Student: The target is the probable chemoreceptor glutamine deamidase CheD from Geobacteraceae: MNIQPASLPHFFLKPGDMAFAEQSCVISTLLGSCVAITMTSRRLGIGAICHALLPACQDRNRCNGCTELFRHVECSVQGMIEAFLVRGVPCSGIEAKLFGGADMFRTDTARDGEYSVGRQNIDKARNTLAAEGIRLVATDVGGTQGRKIIFYPHTGEVFLRRLTSMALAGGMSAARRTRGQVS

The starting design is a 68-residue minibinder: MRKLLLAIAYEGGKVPKVYEEDGKIKVVYDDEEVDFDTLFQAVEWVYFHLVDAGYDKEAEEFVKQFLQ

Co-folded model of the target and the binder:
Amino acid sequence: MNIQPASLPHFFLKPGDMAFAEQSCVISTLLGSCVAITMTSRRLGIGAICHALLPACQDRNRCNGCTELFRHVECSVQGMIEAFLVRGVPCSGIEAKLFGGADMFRTDTARDGEYSVGRQNIDKARNTLAAEGIRLVATDVGGTQGRKIIFYPHTGEVFLRRLTSMALAGGMSAARRTRGQVS
Amino acid sequence: MRKLLLAIAYEGGKVPKVYEEDGKIKVVYDDEEVDFDTLFQAVEWVYFHLVDAGYDKEAEEFVKQFLQ
């Protein structure tokens, strides 16, 4: 589409933030090992997105008045669900999408990828969404490339562009390390 | 006191800087600060921000500085 429709406000979502939109807008963010979770009510045309860095909070004793709620996947899902609930949308009326969780530094210390932060974030998001009964309707997760996503809360649409990281995605960095270890 | 860990200069006059301060990793870029719990995620942020802005070579040099 070469013609821009009516200009929509555009917001950039920083790590550790959440946005809930009841009006038409565009929200974008950049993802590495962090994950973004979108939630939408198609019936009401409203949506939310978070940008979580880590899977779960270590300090459950300070949840009252917490200022780091949306830095963690688990708390972010719960906080977004509450935001929908107060607007009359139960979990069964929410569609979620999940993006991110790349492992761009496939170094010797993270070579198996089993324990990467990206993998941990993906797994926590899947498990938490399932436990809350929220449909996860689309994903684009893992791998070694970063992602720029563009979210339209009023339609639930998410557009994605892979960020070129050929030097890190196993082309240059991984190949050089393998050959360097010959010495 | 803020301890500088990494910096990268690129065309456009902006210098993303990565600091350690009070047990947090802070990225200062374009008059903004973003906090991270790990150096690894701060480096990801700088890298992808540079790539998104079209500075792929500077992004690669930045990561090489971190990996070495």

How does it sit?

Tutor: Every structure and binding change here is a computational prediction, not an observation. The binder lays its first helix across the target. From that helix, Gln41 and Glu44 hydrogen-bond to the target's Ser33, aromatic side chains cover nonpolar patches, and Asp52 pairs with the target's Lys148 and Arg161. The binder's fourth strand runs past the target's Lys14, Pro15 and Arg71, while its second helix reaches the target's Phe105.

Student: Call the best design so far the parent. If a binder with Lys24Arg were built, would it beat the parent?

Tutor: Most likely, by the predictions, so it becomes the parent. Both side chains, on the third strand, form a salt bridge with the target's Glu68 and lie near its like-charged Arg71. A few nonpolar contacts disappear elsewhere, so the contacts don't explain the gain.

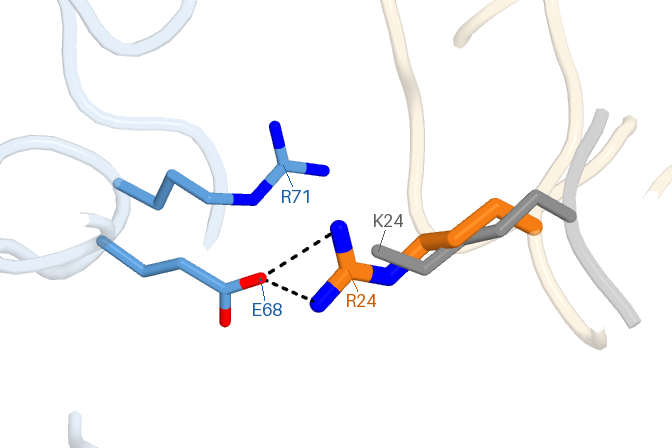
Lys24Arg near the target's Glu68 and Arg71, with the old side chain gray, the new one orange and target residues blue. Each close-up shows one of several predicted models, with close polar atoms joined by dashes; the text counts only contacts that most of the models share.

Student: Do Val43Ala and Glu44Thr raise, lower or preserve binding?

Tutor: They lower predicted binding sharply, and the design finds no reliable placement. In the parent, both first-helix residues touch the target's Phe105, and Glu44 bonds to the backbone and side chain of its Ser33. The shorter replacements may not reach these partners.

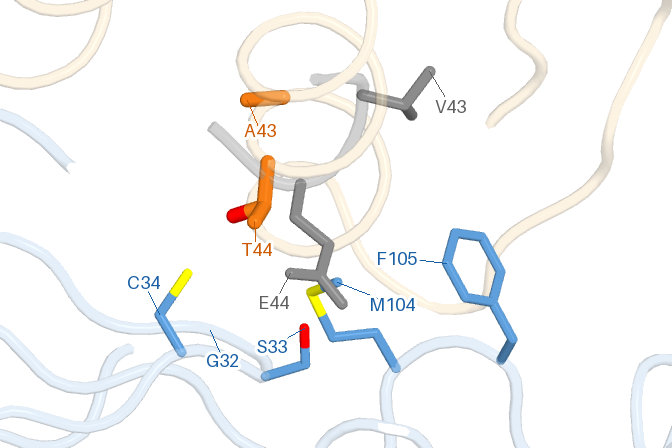
Glu44Thr and Val43Ala with the target's Gly32, Ser33, Met104 and Phe105.

Student: Should I expect Asp35Ser, Phe40Met and Phe48Arg to change binding?

Tutor: Expect a change much for the worse, with no dependable pose. In the parent, Asp35's backbone bonds to the target's Arg71, Phe40 meets its Phe105, and Phe48 covers its Gly32, Met104, Gly146 and Leu163. Burying arginine's charge in that last patch could be costly, though no replacement is isolated.

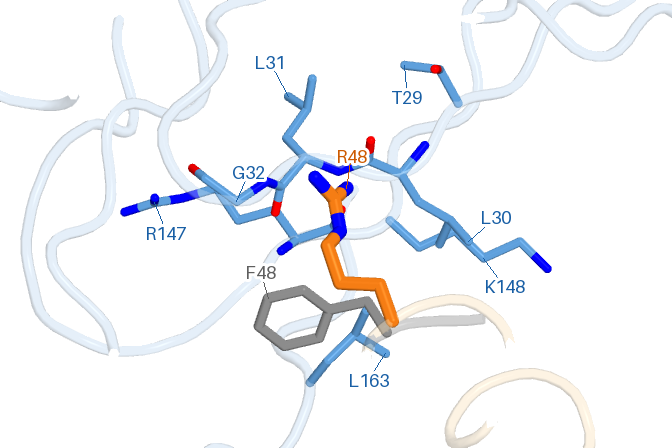
Phe48Arg, overlaid on the earlier design's pose, with the target's Leu30, Gly32, Lys148 and Leu163.

Student: Does Tyr47Phe leave binding unchanged?

Tutor: Yes, essentially, in the model, so the parent stays. Either ring on the first helix rests against the target's Met104, Ser165 and Met166, suggesting the hydroxyl adds little.

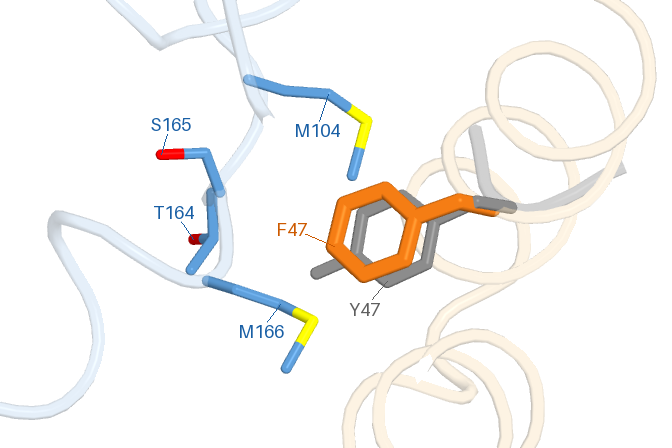
Tyr47Phe beside the target's Met104, Ser165 and Met166.

Student: How would you rate Val63Ala: helpful, harmful or neutral?

Tutor: Neutral, as computed, and it isn't kept. On the second helix, alanine retains valine's contact with the target's Phe105 but loses its Met166. The binder's Val51 and Leu67 pick up contacts, perhaps compensating.

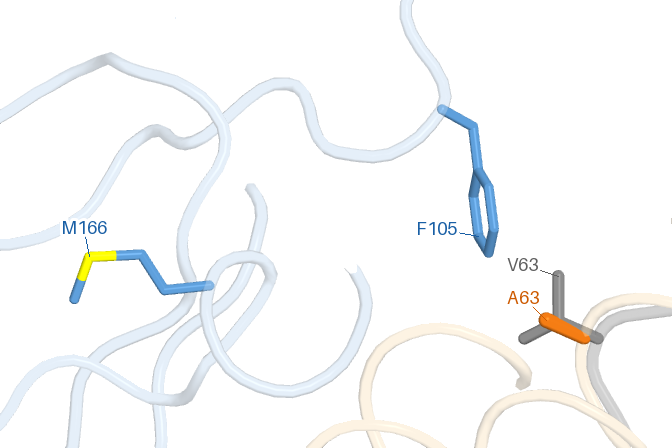
Val63Ala with the target's Phe105 and Met166.

Student: Would a design with Asp37Glu and Glu60Arg outcompete the parent?

Tutor: Plausibly yes; predicted binding improves, and both are carried forward. Loop residue 37 keeps its contact with the target's Leu54 and its salt bridge to Arg71. On the second helix, Glu60 has no steady partner, whereas Arg60 lies against the target's Met166. The binder's Tyr47 also gains a hydrogen bond to the target's Thr164 backbone. Either replacement could be responsible.

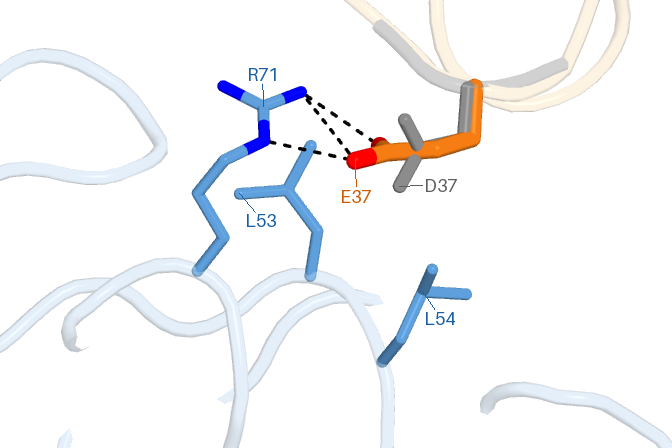
Asp37Glu beside the target's Leu53, Leu54 and Arg71.

Student: Suppose we combine Glu44Arg, Arg60Met and Phe66Tyr. Would that beat the parent?

Tutor: Probably not; it is predicted to fall far short, without a trustworthy pose. The parent's Arg60 touches the target's Met166, and its Phe66 the target's Phe105. I suspect position 44, where a bulky cation replaces the acid accepting hydrogen bonds from the target's Ser33, but the others may contribute.

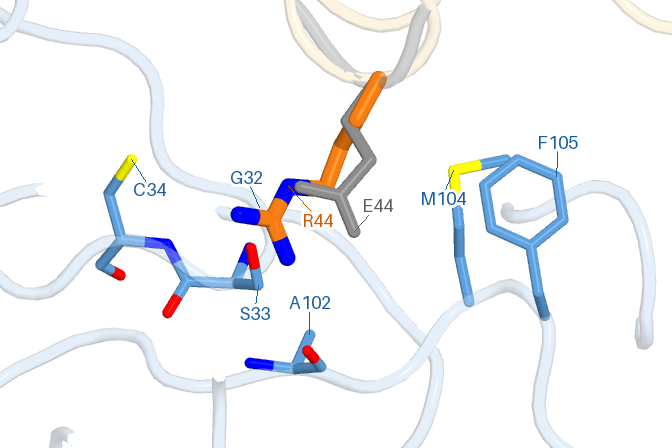
Glu44Arg, overlaid on the earlier design's pose, with the target's Ser33, Cys34, Met104 and Phe105.

Student: Which way do Thr38Leu, Phe40Gln and Tyr47Phe move binding, if at all?

Tutor: They raise it in the prediction, giving a new parent. Thr38 makes no lasting contact, but leucine reaches from that loop to the target's Leu54 and Val117. Gln40 still meets the target's Phe105. Phe47 keeps the target's Met104 and Ser165 but loses Met166 and tyrosine's hydrogen bonds to the backbone. Leucine's added nonpolar contact is a plausible, unproven explanation.

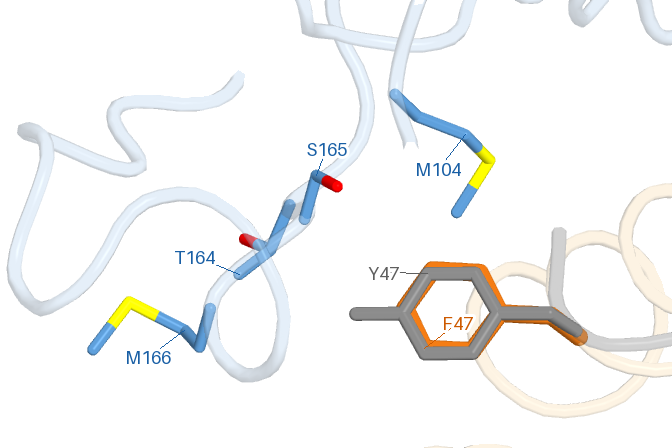
Tyr47Phe with the target's Met104, Thr164, Ser165 and Met166.

Student: Should I expect Ile25Val and Val34Thr to leave binding intact?

Tutor: Yes, expect it to stay about level; neither is kept. Position 25 has no steady target partner either way. On the fourth strand, threonine matches valine's shape and likewise touches the target's Lys14 and Pro15. The binder's Glu32 and Glu33 gain polar links to that lysine, without evident benefit.

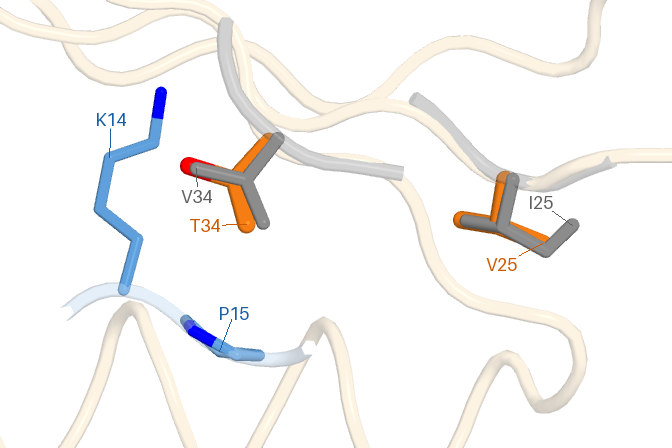
Val34Thr and Ile25Val with the target's Lys14 and Pro15.

Student: Is binding unchanged by Asp30Asn and Asp56Glu?

Tutor: Yes, roughly, as modelled, and the parent stands. Loop residue 30 makes no regular contact in either form. The longer Glu56, on the second helix, newly reaches the target's Thr164, apparently to little effect.

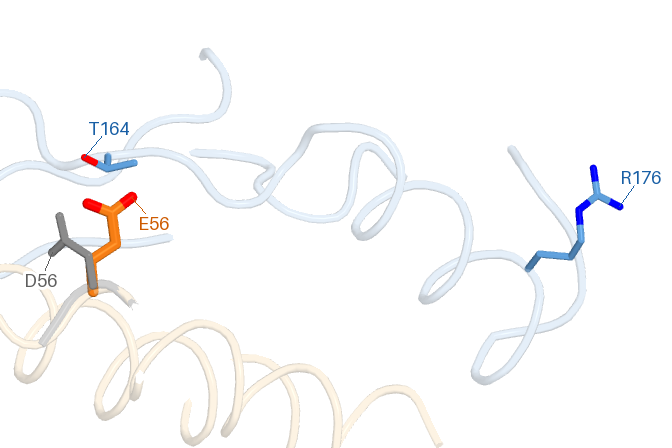
Asp56Glu with the target's Thr164 and Arg176.

Student: Do Asp35Gln and Glu44Gln help, hurt or do nothing?

Tutor: They hurt predicted binding badly. Gln35 keeps the backbone bond to the target's Arg71 but loses aspartate's salt bridge. Gln44 still hydrogen-bonds to the target's Ser33, yet no longer nestles against it or Gly32. The binder's Leu38 also leaves the target's Leu54. Either lost negative charge could matter.

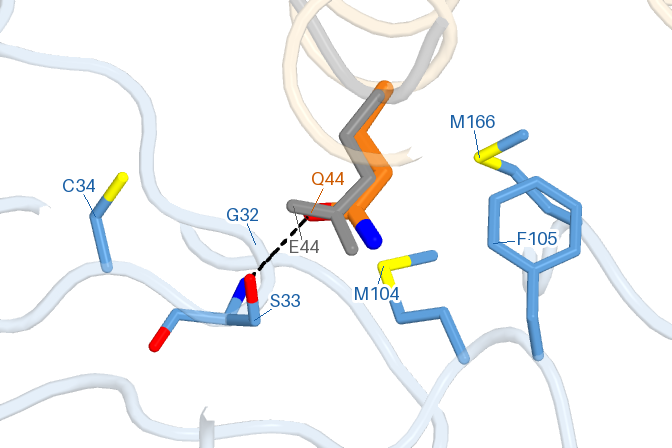
Glu44Gln with the target's Gly32, Ser33, Met104 and Phe105.

Student: Would Leu67Met outcompete the parent?

Tutor: Plausibly not; they look evenly matched in the model, so leucine stays. Near the binder's end, methionine settles against the target's Phe105, which leucine only grazes. This peripheral contact seems to count for little.

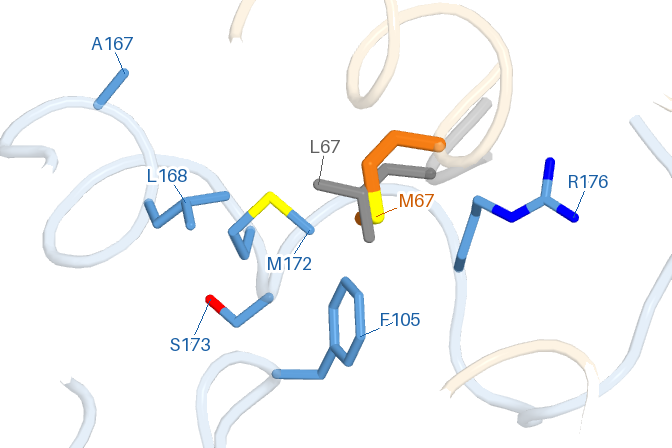
Leu67Met with the target's Phe105, Leu168 and Met172.

Student: If built, would a design with Glu44Asp and Val63Leu beat the parent?

Tutor: Probably not; the prediction is far weaker. Asp44 keeps the charge and the hydrogen bonds to the target's Ser33, but packs less against it. Leu63 holds the target's Phe105 and trades Ala167 for Met104. The binder's Leu38, Trp45 and Val51 lose contacts, so perhaps the shorter acid makes its bonds by shifting the helix.

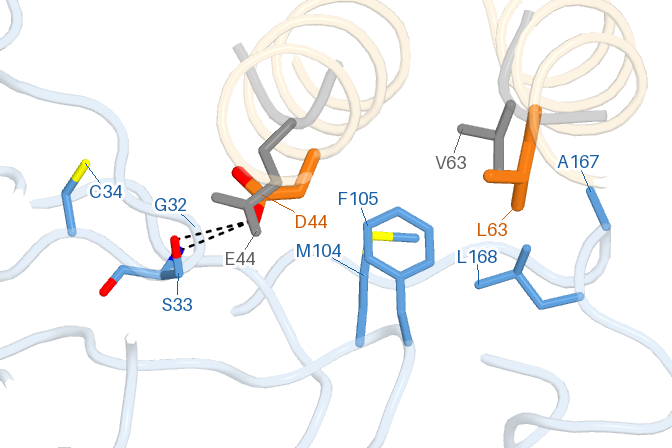
Glu44Asp and Val63Leu with the target's Ser33, Met104, Phe105 and Ala167.

Student: Do Phe36Val and Glu44Asp raise, lower or preserve binding?

Tutor: They lower computed binding greatly. Val36 still touches the target's Pro15 and Leu53. Asp44 bonds to the target's Ser33 but loses Met104 and Phe105, while the binder's Gln41 loses its own bond to that serine. Both aspartate designs fare poorly, suggesting length matters, though each carries another replacement.

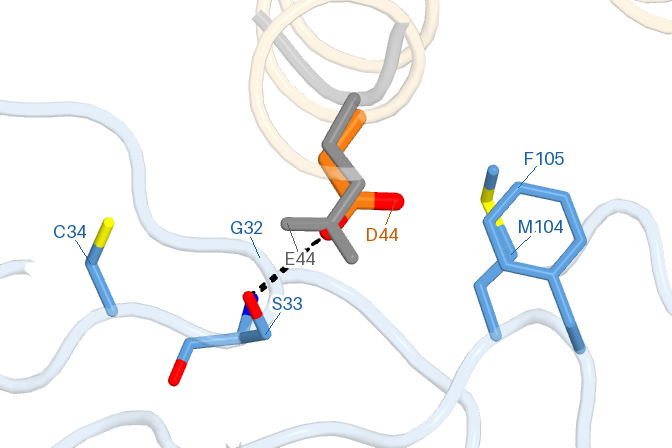
Glu44Asp with the target's Gly32, Ser33, Met104 and Phe105.

Student: Should I expect Pro16Ala, Val34Thr and His49Leu to change binding?

Tutor: Expect a change for the better; all are carried forward. Position 16, on the second strand, has no steady target contact before or after. Thr34 keeps the target's Lys14 and Pro15, and the binder's Glu33 and Trp45 gain contact with that lysine. Leu49, on the first helix, meets the target's Phe12 and Leu30 as histidine does, but may suit that oily surface better. Val34Thr made no difference alongside Ile25Val, which hints at the other replacements without separating them.

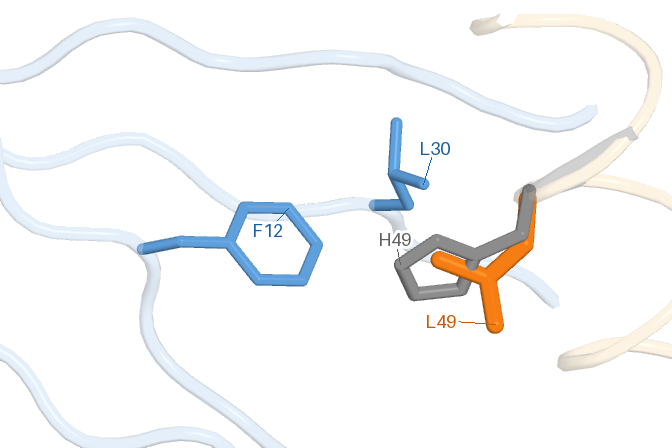
His49Leu against the target's Phe12 and Leu30.

Student: Do Met1Asn and Asp56Glu leave binding unchanged?

Tutor: Yes, predicted binding is much the same, and neither is kept. The binder's first residue has no stable partner either way, and Glu56 merely brushes the target's Thr164. The binder's Phe47 swaps some contacts, with no apparent net effect.

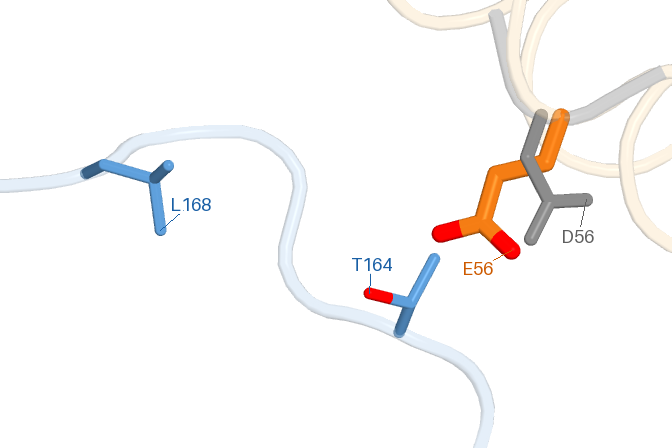
Asp56Glu near the target's Thr164 and Leu168.

Student: How do you rate Leu38Tyr, Gln41Lys and Arg60Trp?

Tutor: Very harmful, by the predictions. Tyr38 only skims the target's Leu54 and Val117, where leucine fits well. Lys41 retains glutamine's hydrogen bonds to the target's Ser33 and Leu53 and adds contact with Cys34, but brings charge into a close-fitting site. Trp60 meets the target's Met166 instead of Leu168, and the binder's Trp45 loses the target's Lys14 and His51. Poorer packing and the new charge are both possible causes.

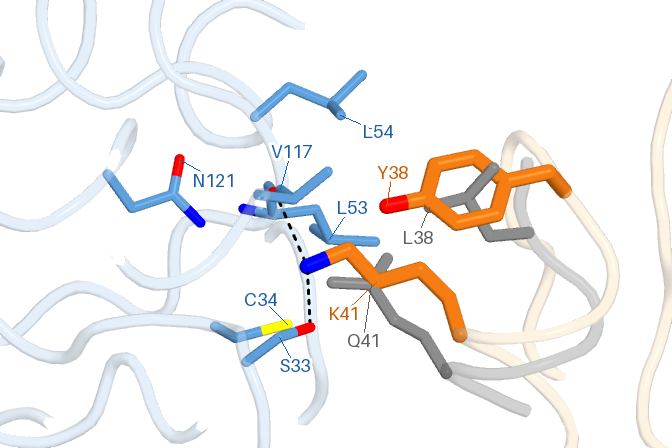
Gln41Lys and Leu38Tyr with the target's Ser33, Cys34, Leu53, Leu54 and Val117.

Student: Would Asp35Asn, Leu38Gln and Trp45Phe together outcompete the parent?

Tutor: No, the design is predicted to lose. Asn35 preserves the backbone bond to the target's Arg71, but polar Gln38 scarcely reaches its Leu54 and Val117. Phe45 keeps the target's Phe12 and Pro15 while giving up Lys14, Leu30 and His51, which the larger tryptophan spans. Reduced coverage may explain the drop.

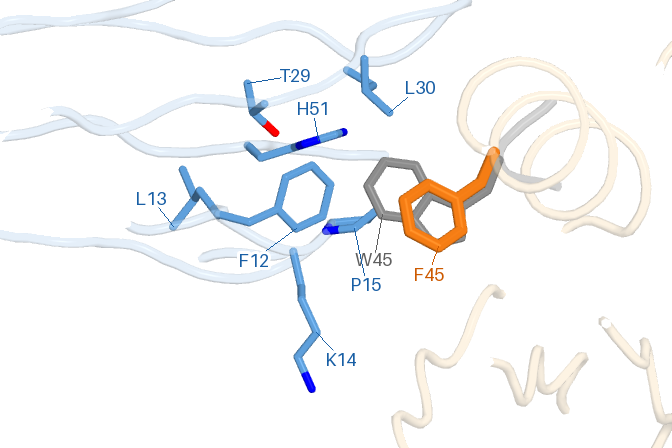
Trp45Phe with the target's Phe12, Lys14, Pro15, Leu30 and His51.

Student: Which design is best overall?

Tutor: The one carrying Pro16Ala, Lys24Arg, Val34Thr, Asp37Glu, Thr38Leu, Phe40Gln, Tyr47Phe, His49Leu and Glu60Arg. It is predicted to bind far better than the start, with a confidently modelled interface: MRKLLLAIAYEGGKVAKVYEEDGRIKVVYDDEETDFELLQQAVEWVFFLLVDAGYDKEAREFVKQFLQ

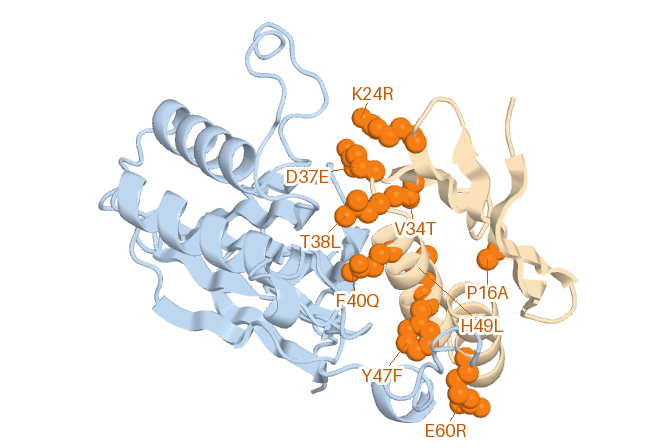
The final complex, with the target pale blue, the binder pale orange and side chains that differ from the start as orange spheres.

Student: What does this target want from a binder?

Tutor: The predictions favor a helix with a polar center and nonpolar flanks. At the center, the binder's Glu44 and Gln41 hydrogen-bond to the target's Ser33. Around them, the models favor broad Trp45 over the target's Phe12, Pro15 and His51, aromatic Phe48 over its Gly32 and Leu163, Leu49 against its Phe12 and Leu30, and Leu38 against its Leu54 and Val117.

At the edges, the best design pairs Arg24 with the target's Glu68, Glu37 with its Arg71, Glu32 with its Lys14, and Asp52 with its Lys148 and Arg161. Binder position 47 accepts tyrosine or phenylalanine, and modest replacements at 56, 63 and 67 can be neutral.

The predictions argue against shortening, neutralizing or reversing the charge of Glu44, putting positive charge at 41 or 48, shrinking Trp45, and making Leu38 polar or bulkier. Those warnings all come from combined replacements, so the blame on any one position remains an inference.